# Side-chain swaps in a minibinder against a bacterial CBS domain-containing protein

Target, a bacterial CBS domain-containing protein: METKRAGDLMIPLDRYPHIPYWFTLRQAMVEMEKSEIEIDGRKSLPRVVLVFDETYRLLGMIRRRDILRGLEPSFLTSQPLEYRKKLFDVKMDPNLSMLSPERLLEGLRERAERPVRDVMRPIQVTVEFEDHMVKVIYEMVDNNLSLLPVLQNGKVVGVVRSVDVFHEIAQLLL

Starting minibinder, 79 residues: SRRKRRALRRYLRFLKEIARQGKRLIRSGKGYSPSAESKEEKEENLKEFLKNQLKLFLRRNKMKFTEEEIEEIAEDFLQ

Computed backbone of the complex, before any changes:
Amino acid sequence: METKRAGDLMIPLDRYPHIPYWFTLRQAMVEMEKSEIEIDGRKSLPRVVLVFDETYRLLGMIRRRDILRGLEPSFLTSQPLEYRKKLFDVKMDPNLSMLSPERLLEGLRERAERPVRDVMRPIQVTVEFEDHMVKVIYEMVDNNLSLLPVLQNGKVVGVVRSVDVFHEIAQLLL
Amino acid sequence: SRRKRRALRRYLRFLKEIARQGKRLIRSGKGYSPSAESKEEKEENLKEFLKNQLKLFLRRNKMKFTEEEIEEIAEDFLQ
Repeated sequence: METKRAGDLMIPLDRYPHIPYWFTLRQAMVEMEKSEIEIDGRKSLPRVVLVFDETYRLLGMIRRRDILRGLEPSFLTSQPLEYRKKLFDVKMDPNLSMLSPERLLEGLRERAERPVRDVMRPIQVTVEFEDHMVKVIYEMVDNNLSLLPVLQNGKVVGVVRSVDVFHEIAQLLL
Repeated sequence: SRRKRRALRRYLRFLKEIARQGKRLIRSGKGYSPSAESKEEKEENLKEFLKNQLKLFLRRNKMKFTEEEIEEIAEDFLQ
């Protein structure tokens, strides 16, 4: 039986959401909320969006929590950790009582216009199109990664996700 | 449908703006890319980005265009 390689397991780049680095957090959020991915009749929303430069070179990736971190109010990020923990005690801190839904929403809208490059994460590891599935598994486990870009001839051609590798193994064993 | 065609028209305008922004960065040299490649090579790479974005949109909306039609549209963005 022929062993699967990264190229066999990947989602091609023309089927995976990706954006240029000058997009805003709001635009990245649209991609994550509206860019449905379909593989073999299975549908999902992306948990990660890839970020590219103006000449189609991979710069980084953005997870939902990276966007949420970029939307955090400055008072949460500028305070000592102990103070921030007290803010969410069941006995409400007076600072939290001053937050109106209207002011919170306006702050979110403002911070959502930040460019994605402010919050994107660097690419830690890639795999090659011809790499064996075993190497893909090793890189995912060793680096604690759920998504790896796949390269061919120095260019990104797709992504392999841990969920798809898991599915392939399940098909073989079960 | 008429709704899908309207959505496509809006998306093509969106991609044209992305193309404009990318070309400006390439021509000014203020982008992320090192200058090893020629401006022509950089614009060809930008075209490939735009083609893939269009393919994503078309697939998402269950619209079918040939590779040749996608190539022509992408070339128009770089005019």

The site centres on the target's Pro20, Tyr21, Trp22 and Phe23, a largely nonpolar stretch flanked by charged loops around Asp14 and Glu54. The binder's first helix lies against Trp22 and Phe23, its connecting loop follows Asp53 to Arg57, and its second helix runs from Thr55 past His18 to Asp14 and Ser35. All structures and outcomes here come from computation, not measurement. Each candidate is made from the best design so far, the incumbent, and compared with it.

## The first helix and connecting loop

Candidate 1 combines G22M and S33D. Binder Gly22, in the first helix, grazes target Trp22 and Glu54, while Ser33, in the loop, hydrogen-bonds to target Asp53, Glu54 and Thr55. The variant's predicted engagement with the target fades sharply, and both swaps are dropped. No reliable bound arrangement emerges. Methionine may crowd a tight spot, and aspartate may be repelled by the acidic target loop, but the effects cannot be separated.

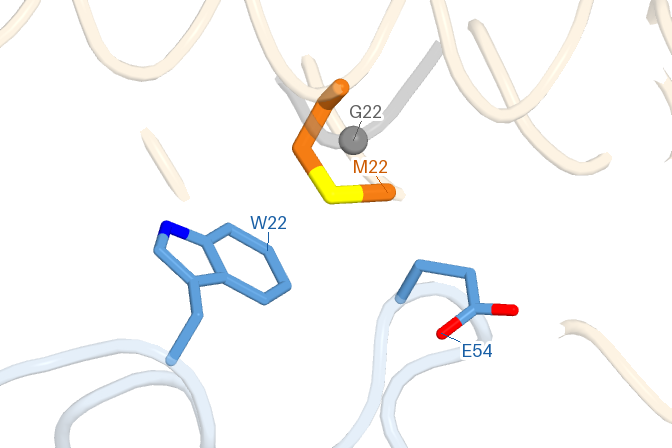
G22M beside target Trp22 and Glu54, with the old side chain gray, the new one orange and target residues blue. In every panel, a dashed line is a polar contact in that particular model; the discussion ignores those that don't recur across predictions.

Candidate 2 carries Y32R. The loop's Tyr32 rests against target Tyr21, Asp53 and Leu59 and makes a backbone hydrogen bond to Glu54. This variant is modelled as the weaker binder, so the starting design stays. Arginine keeps the Tyr21 contact and backbone bond but loses Asp53 and Leu59. A plausible cause of the decline is its positive charge, placed near target Arg57 and Arg117.

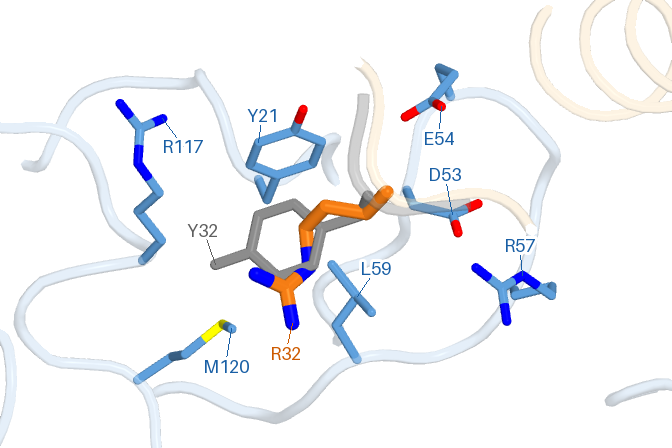
Y32R among target Tyr21, Asp53, Glu54, Arg57, Leu59 and Arg117.

## The helix faces from target Asp14 to Glu31

Candidate 3 pairs I18M with L56I. Ile18, in the first helix, touches target Phe23, and Leu56, in the second, lies against target Asp14, Arg15 and Tyr16. The variant's computed binding outperforms the incumbent's, and both swaps are carried forward. Met18 reaches Pro20 as well as Phe23, whereas Ile56 retains only Asp14. Elsewhere, binder Ser33, Pro34 and Phe49 gain contacts with target Glu54, Arg57 and Phe52, respectively. The longer methionine may cover the nonpolar patch better, although this candidate isolates neither swap.

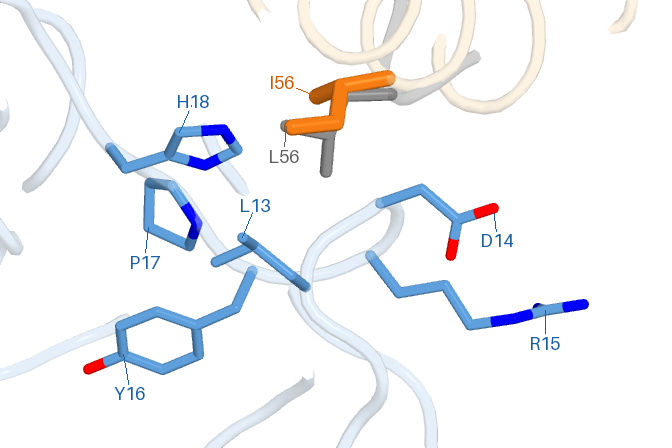
L56I beside target Asp14, Arg15, Tyr16 and Pro17.

Candidate 4 introduces Q53M in the second helix, where Gln53 hydrogen-bonds to the backbone and side chain of target His18. The swap is predicted to strengthen binding and joins the incumbent. Met53 gives up those bonds and settles against target Phe23, while binder Arg60 gains contact with target Lys34. Burying nonpolar surface probably repays more here than hydrogen bonds that must compete with water.

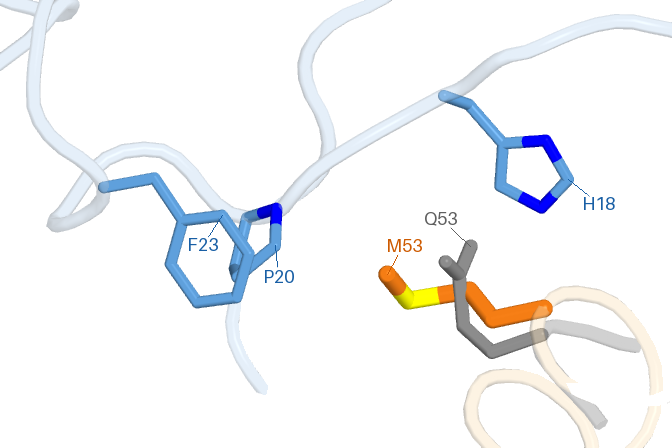
Q53M with target His18, Pro20 and Phe23.

Candidate 5 makes the swap F14M in the first helix, where Phe14 leans on target Phe23. F14M renders the binder more potent in the prediction and is kept. Met14 touches the same residue, so the contacts alone do not explain the gain. A flexible chain may fit around Phe23 more easily than a rigid ring does.

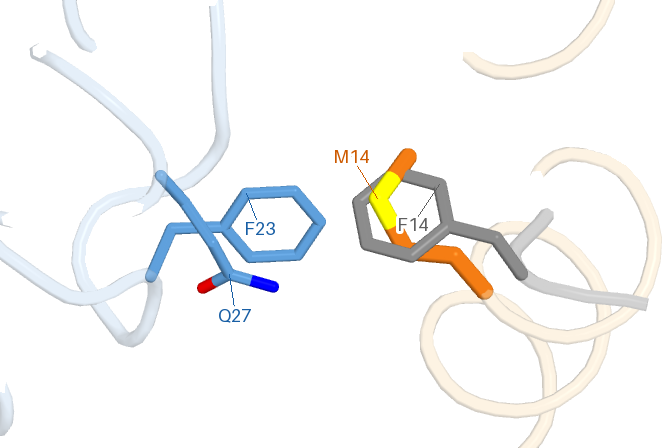
F14M near target Phe23 and Gln27.

Candidate 6 combines Y11W in the first helix with K55H in the second. Tyr11 only brushes target Glu31, and Lys55 is similarly marginal at target Asp14. The model indicates that the pair weakens the interface, and neither swap is retained. Trp11 remains peripheral, while His55 sits more closely against Asp14 and binder Asn52 gains packing with target Tyr56. Losing a positive charge near Asp14 or accommodating a bulky tryptophan could be responsible.

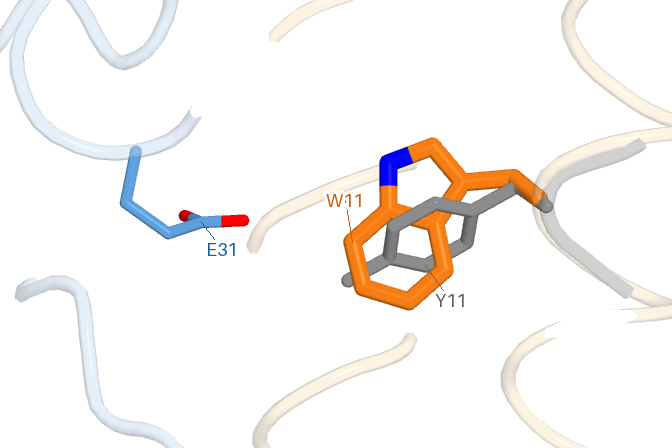
Y11W near target Glu31.

## The loop beside target Tyr21

Candidate 7 carries Y32A, removing the loop ring that meets target Tyr21, Asp53 and Leu59. Its engagement with the target is expected to remain steady, and the incumbent stands. Ala32 still touches Tyr21 and makes backbone hydrogen bonds to Tyr21 and Glu54, though binder Ile26 loses target Thr55. The ring appears dispensable, which suggests that arginine's penalty comes from what it adds.

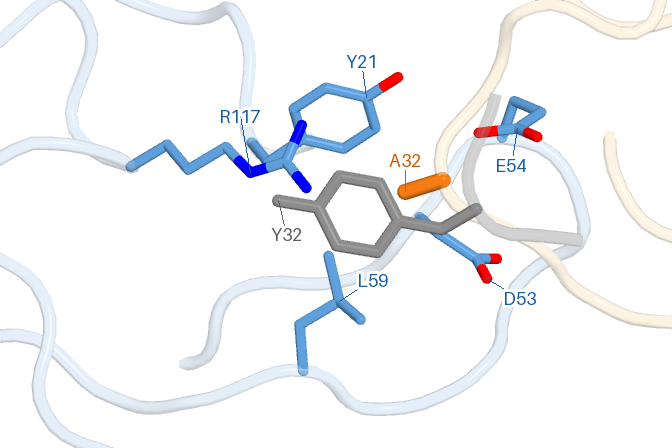
Y32A with target Tyr21, Asp53, Glu54 and Leu59.

Candidate 8, Y32L, replaces the same ring with a branched aliphatic chain. It is modelled as neither stronger nor weaker than the incumbent, so tyrosine stays. Leu32 keeps target Tyr21 and the backbone bond to Glu54, exchanging Asp53 and Leu59 for Arg117. An uncharged side chain seems to be tolerated beside that arginine.

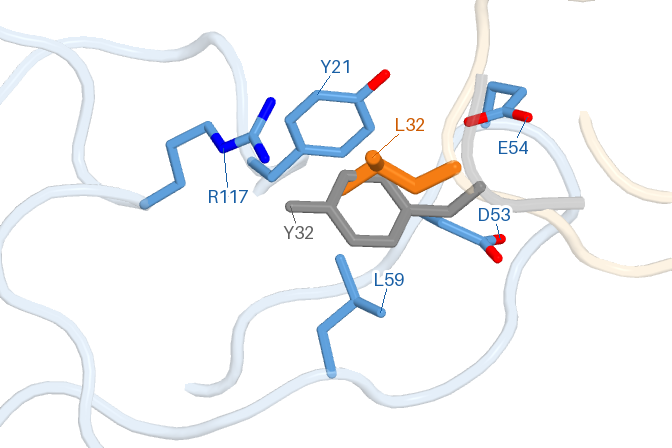
Y32L with target Tyr21, Glu54, Leu59 and Arg117.

## The end of the second helix

Candidate 9 introduces I56W, where the incumbent's Ile56 contacts target Asp14 and Arg15. Its predicted binding parallels the incumbent's, and the swap is not adopted. Trp56 spreads across target Arg15, Tyr16, Pro17, Ser35 and Ile37, hydrogen-bonds to Glu31 and forms a backbone bond with Asp14. Binder Arg59, however, loses its hydrogen bond to the Asp14 backbone. That loss, or the cost of covering polar groups, may offset the broader contact.

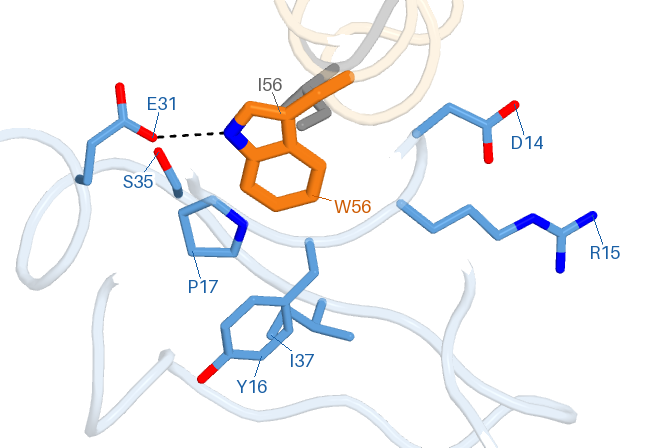
I56W among target Asp14, Arg15, Tyr16, Pro17, Glu31, Ser35 and Ile37.

Candidate 10 carries R60Q. Binder Arg60 forms a salt bridge with target Glu31, touches Lys34 and hydrogen-bonds to Ser35. The swap is predicted to leave binding essentially unchanged, and arginine remains. Gln60 instead lies against target Ser35 and Glu36, bonding to the latter's backbone. One set of polar contacts apparently substitutes for another at this edge.

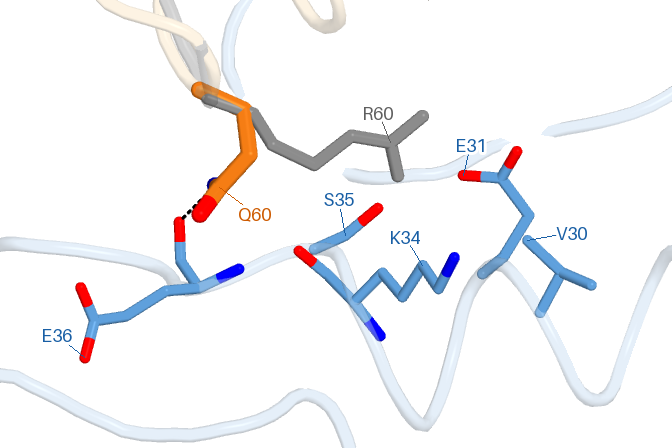
R60Q beside target Glu31, Lys34, Ser35 and Glu36.

## The central patch and its flanking loops

Candidate 11 combines the reversion M18I with P34V in the loop. Met18 covers target Pro20 and Phe23, and Pro34 rests on target Arg57. The pair renders the binder less potent in the model and is discarded. Ile18 touches Pro20, Trp22 and Phe23, but binder Met53 loses Phe23, and Val34 finds no lasting partner. Either disturbed packing around Phe23 or a loop loosened by losing proline could explain the decline.

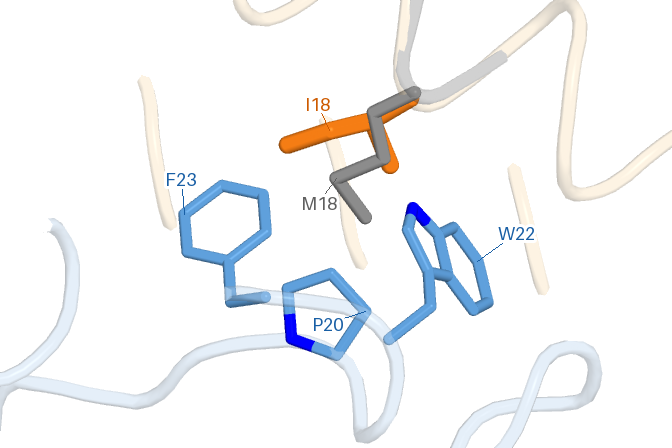
M18I with target Pro20, Trp22 and Phe23.

Candidate 12 makes the swap K55R in the second helix, where lysine skims target Asp14. According to the model, the interface holds at about the same strength, and the incumbent is unchanged. Arg55 makes equally little contact, as might be expected when a peripheral position keeps its charge.

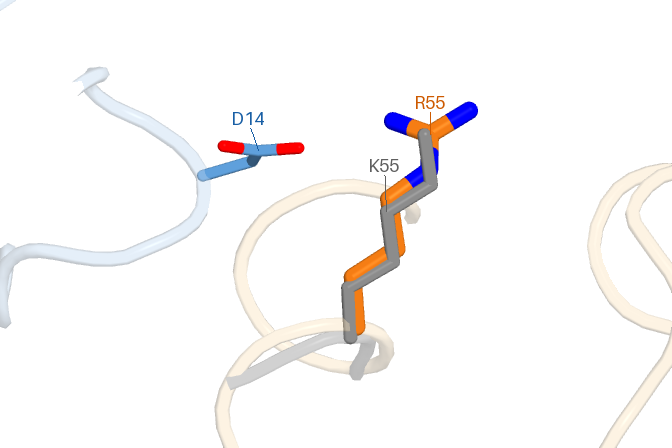
K55R near target Asp14.

Candidate 13 introduces F49M in the second helix. Phe49 nestles among target His18, Ile19, Pro20, Phe52 and Tyr56. Predicted engagement with the target remains steady, and phenylalanine is retained. Met49 keeps Phe52 and Tyr56 and adds Glu54, but leaves His18 through Pro20. A sizeable nonpolar chain against the two retained aromatic residues may be sufficient.

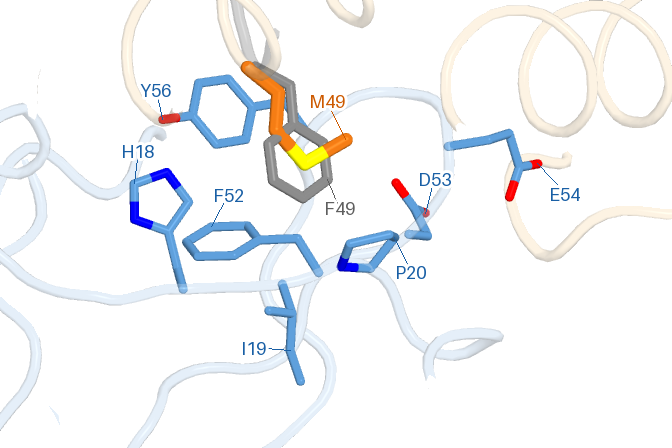
F49M among target His18, Ile19, Pro20, Phe52, Glu54 and Tyr56.

Candidate 14, I56L, restores the original leucine where the second helix's Ile56 meets target Asp14 and Arg15. It is computed to be neither the stronger nor the weaker binder, so isoleucine stays. Leu56 adds target Pro17, and binder Lys55 closes on Asp14. This indifference suggests that I18M drives the gain in candidate 3, although the surrounding sequence now differs.

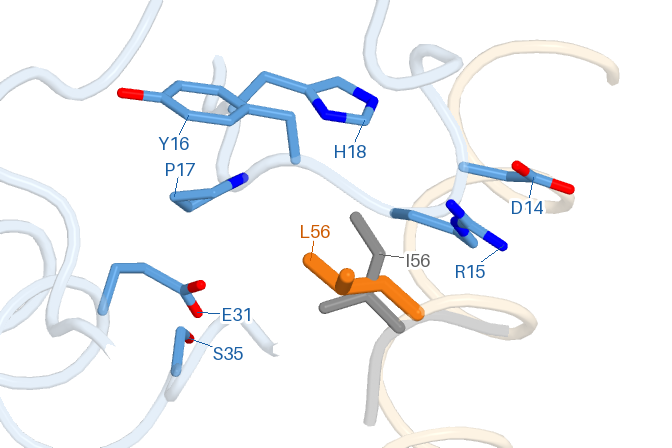
I56L beside target Asp14, Arg15 and Pro17.

Candidate 15, Y32H, puts a smaller ring where the loop's tyrosine meets target Tyr21, Asp53 and Leu59. Its modelled binding parallels the incumbent's, and it is not carried forward. His32 keeps Tyr21, Leu59 and the backbone bond to Glu54, while binder Ser33 gains a hydrogen bond to target Arg57. Histidine is mostly uncharged at neutral pH, which fits the inference that charge matters more than size here.

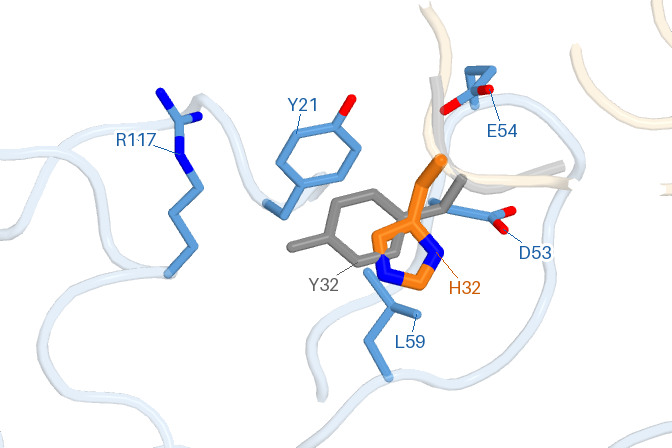
Y32H with target Tyr21, Asp53, Glu54 and Leu59.

## The whole interface

The best design is candidate 5, which carries F14M, I18M, Q53M and L56I. It is predicted to bind far better than the starting design, with a confidently modelled interface.

Final sequence: SRRKRRALRRYLRMLKEMARQGKRLIRSGKGYSPSAESKEEKEENLKEFLKNMLKIFLRRNKMKFTEEEIEEIAEDFLQ

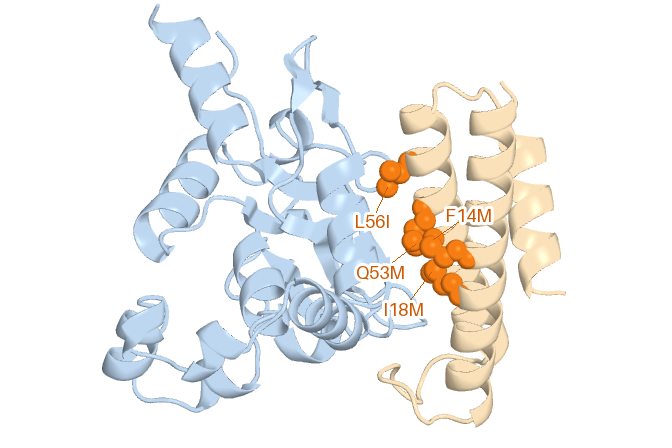
The final complex, with the target pale blue, the binder pale orange and side chains that differ from the start as orange spheres.

The predictions favor flexible, nonpolar side chains around target Phe23 and neighbouring Ile19 and Pro20. Methionine suits binder positions 14 and 53, each tested alone, and probably position 18. Position 49 accepts phenylalanine or methionine against target Phe52 and Tyr56. Around this core, the best design keeps backbone bonds from binder positions 32 and 33 to target Glu54, a hydrogen bond from Asn52 to target Tyr56 and a salt bridge from Arg59 to target Asp14, though their separate contributions are untested.

Binder position 32 tolerates uncharged residues of varied size but disfavors arginine, and single swaps at 55, 56 and 60 bring no predicted gain, even when they add contacts. The pairs G22M with S33D, Y11W with K55H, and M18I with P34V are disfavored, the first most strongly. Overall, the predictions favor adaptable hydrophobic packing on target Phe23, with the binder's Gly22, Ser33 and Pro34 left in place beside the target's Asp53 to Arg57 loop.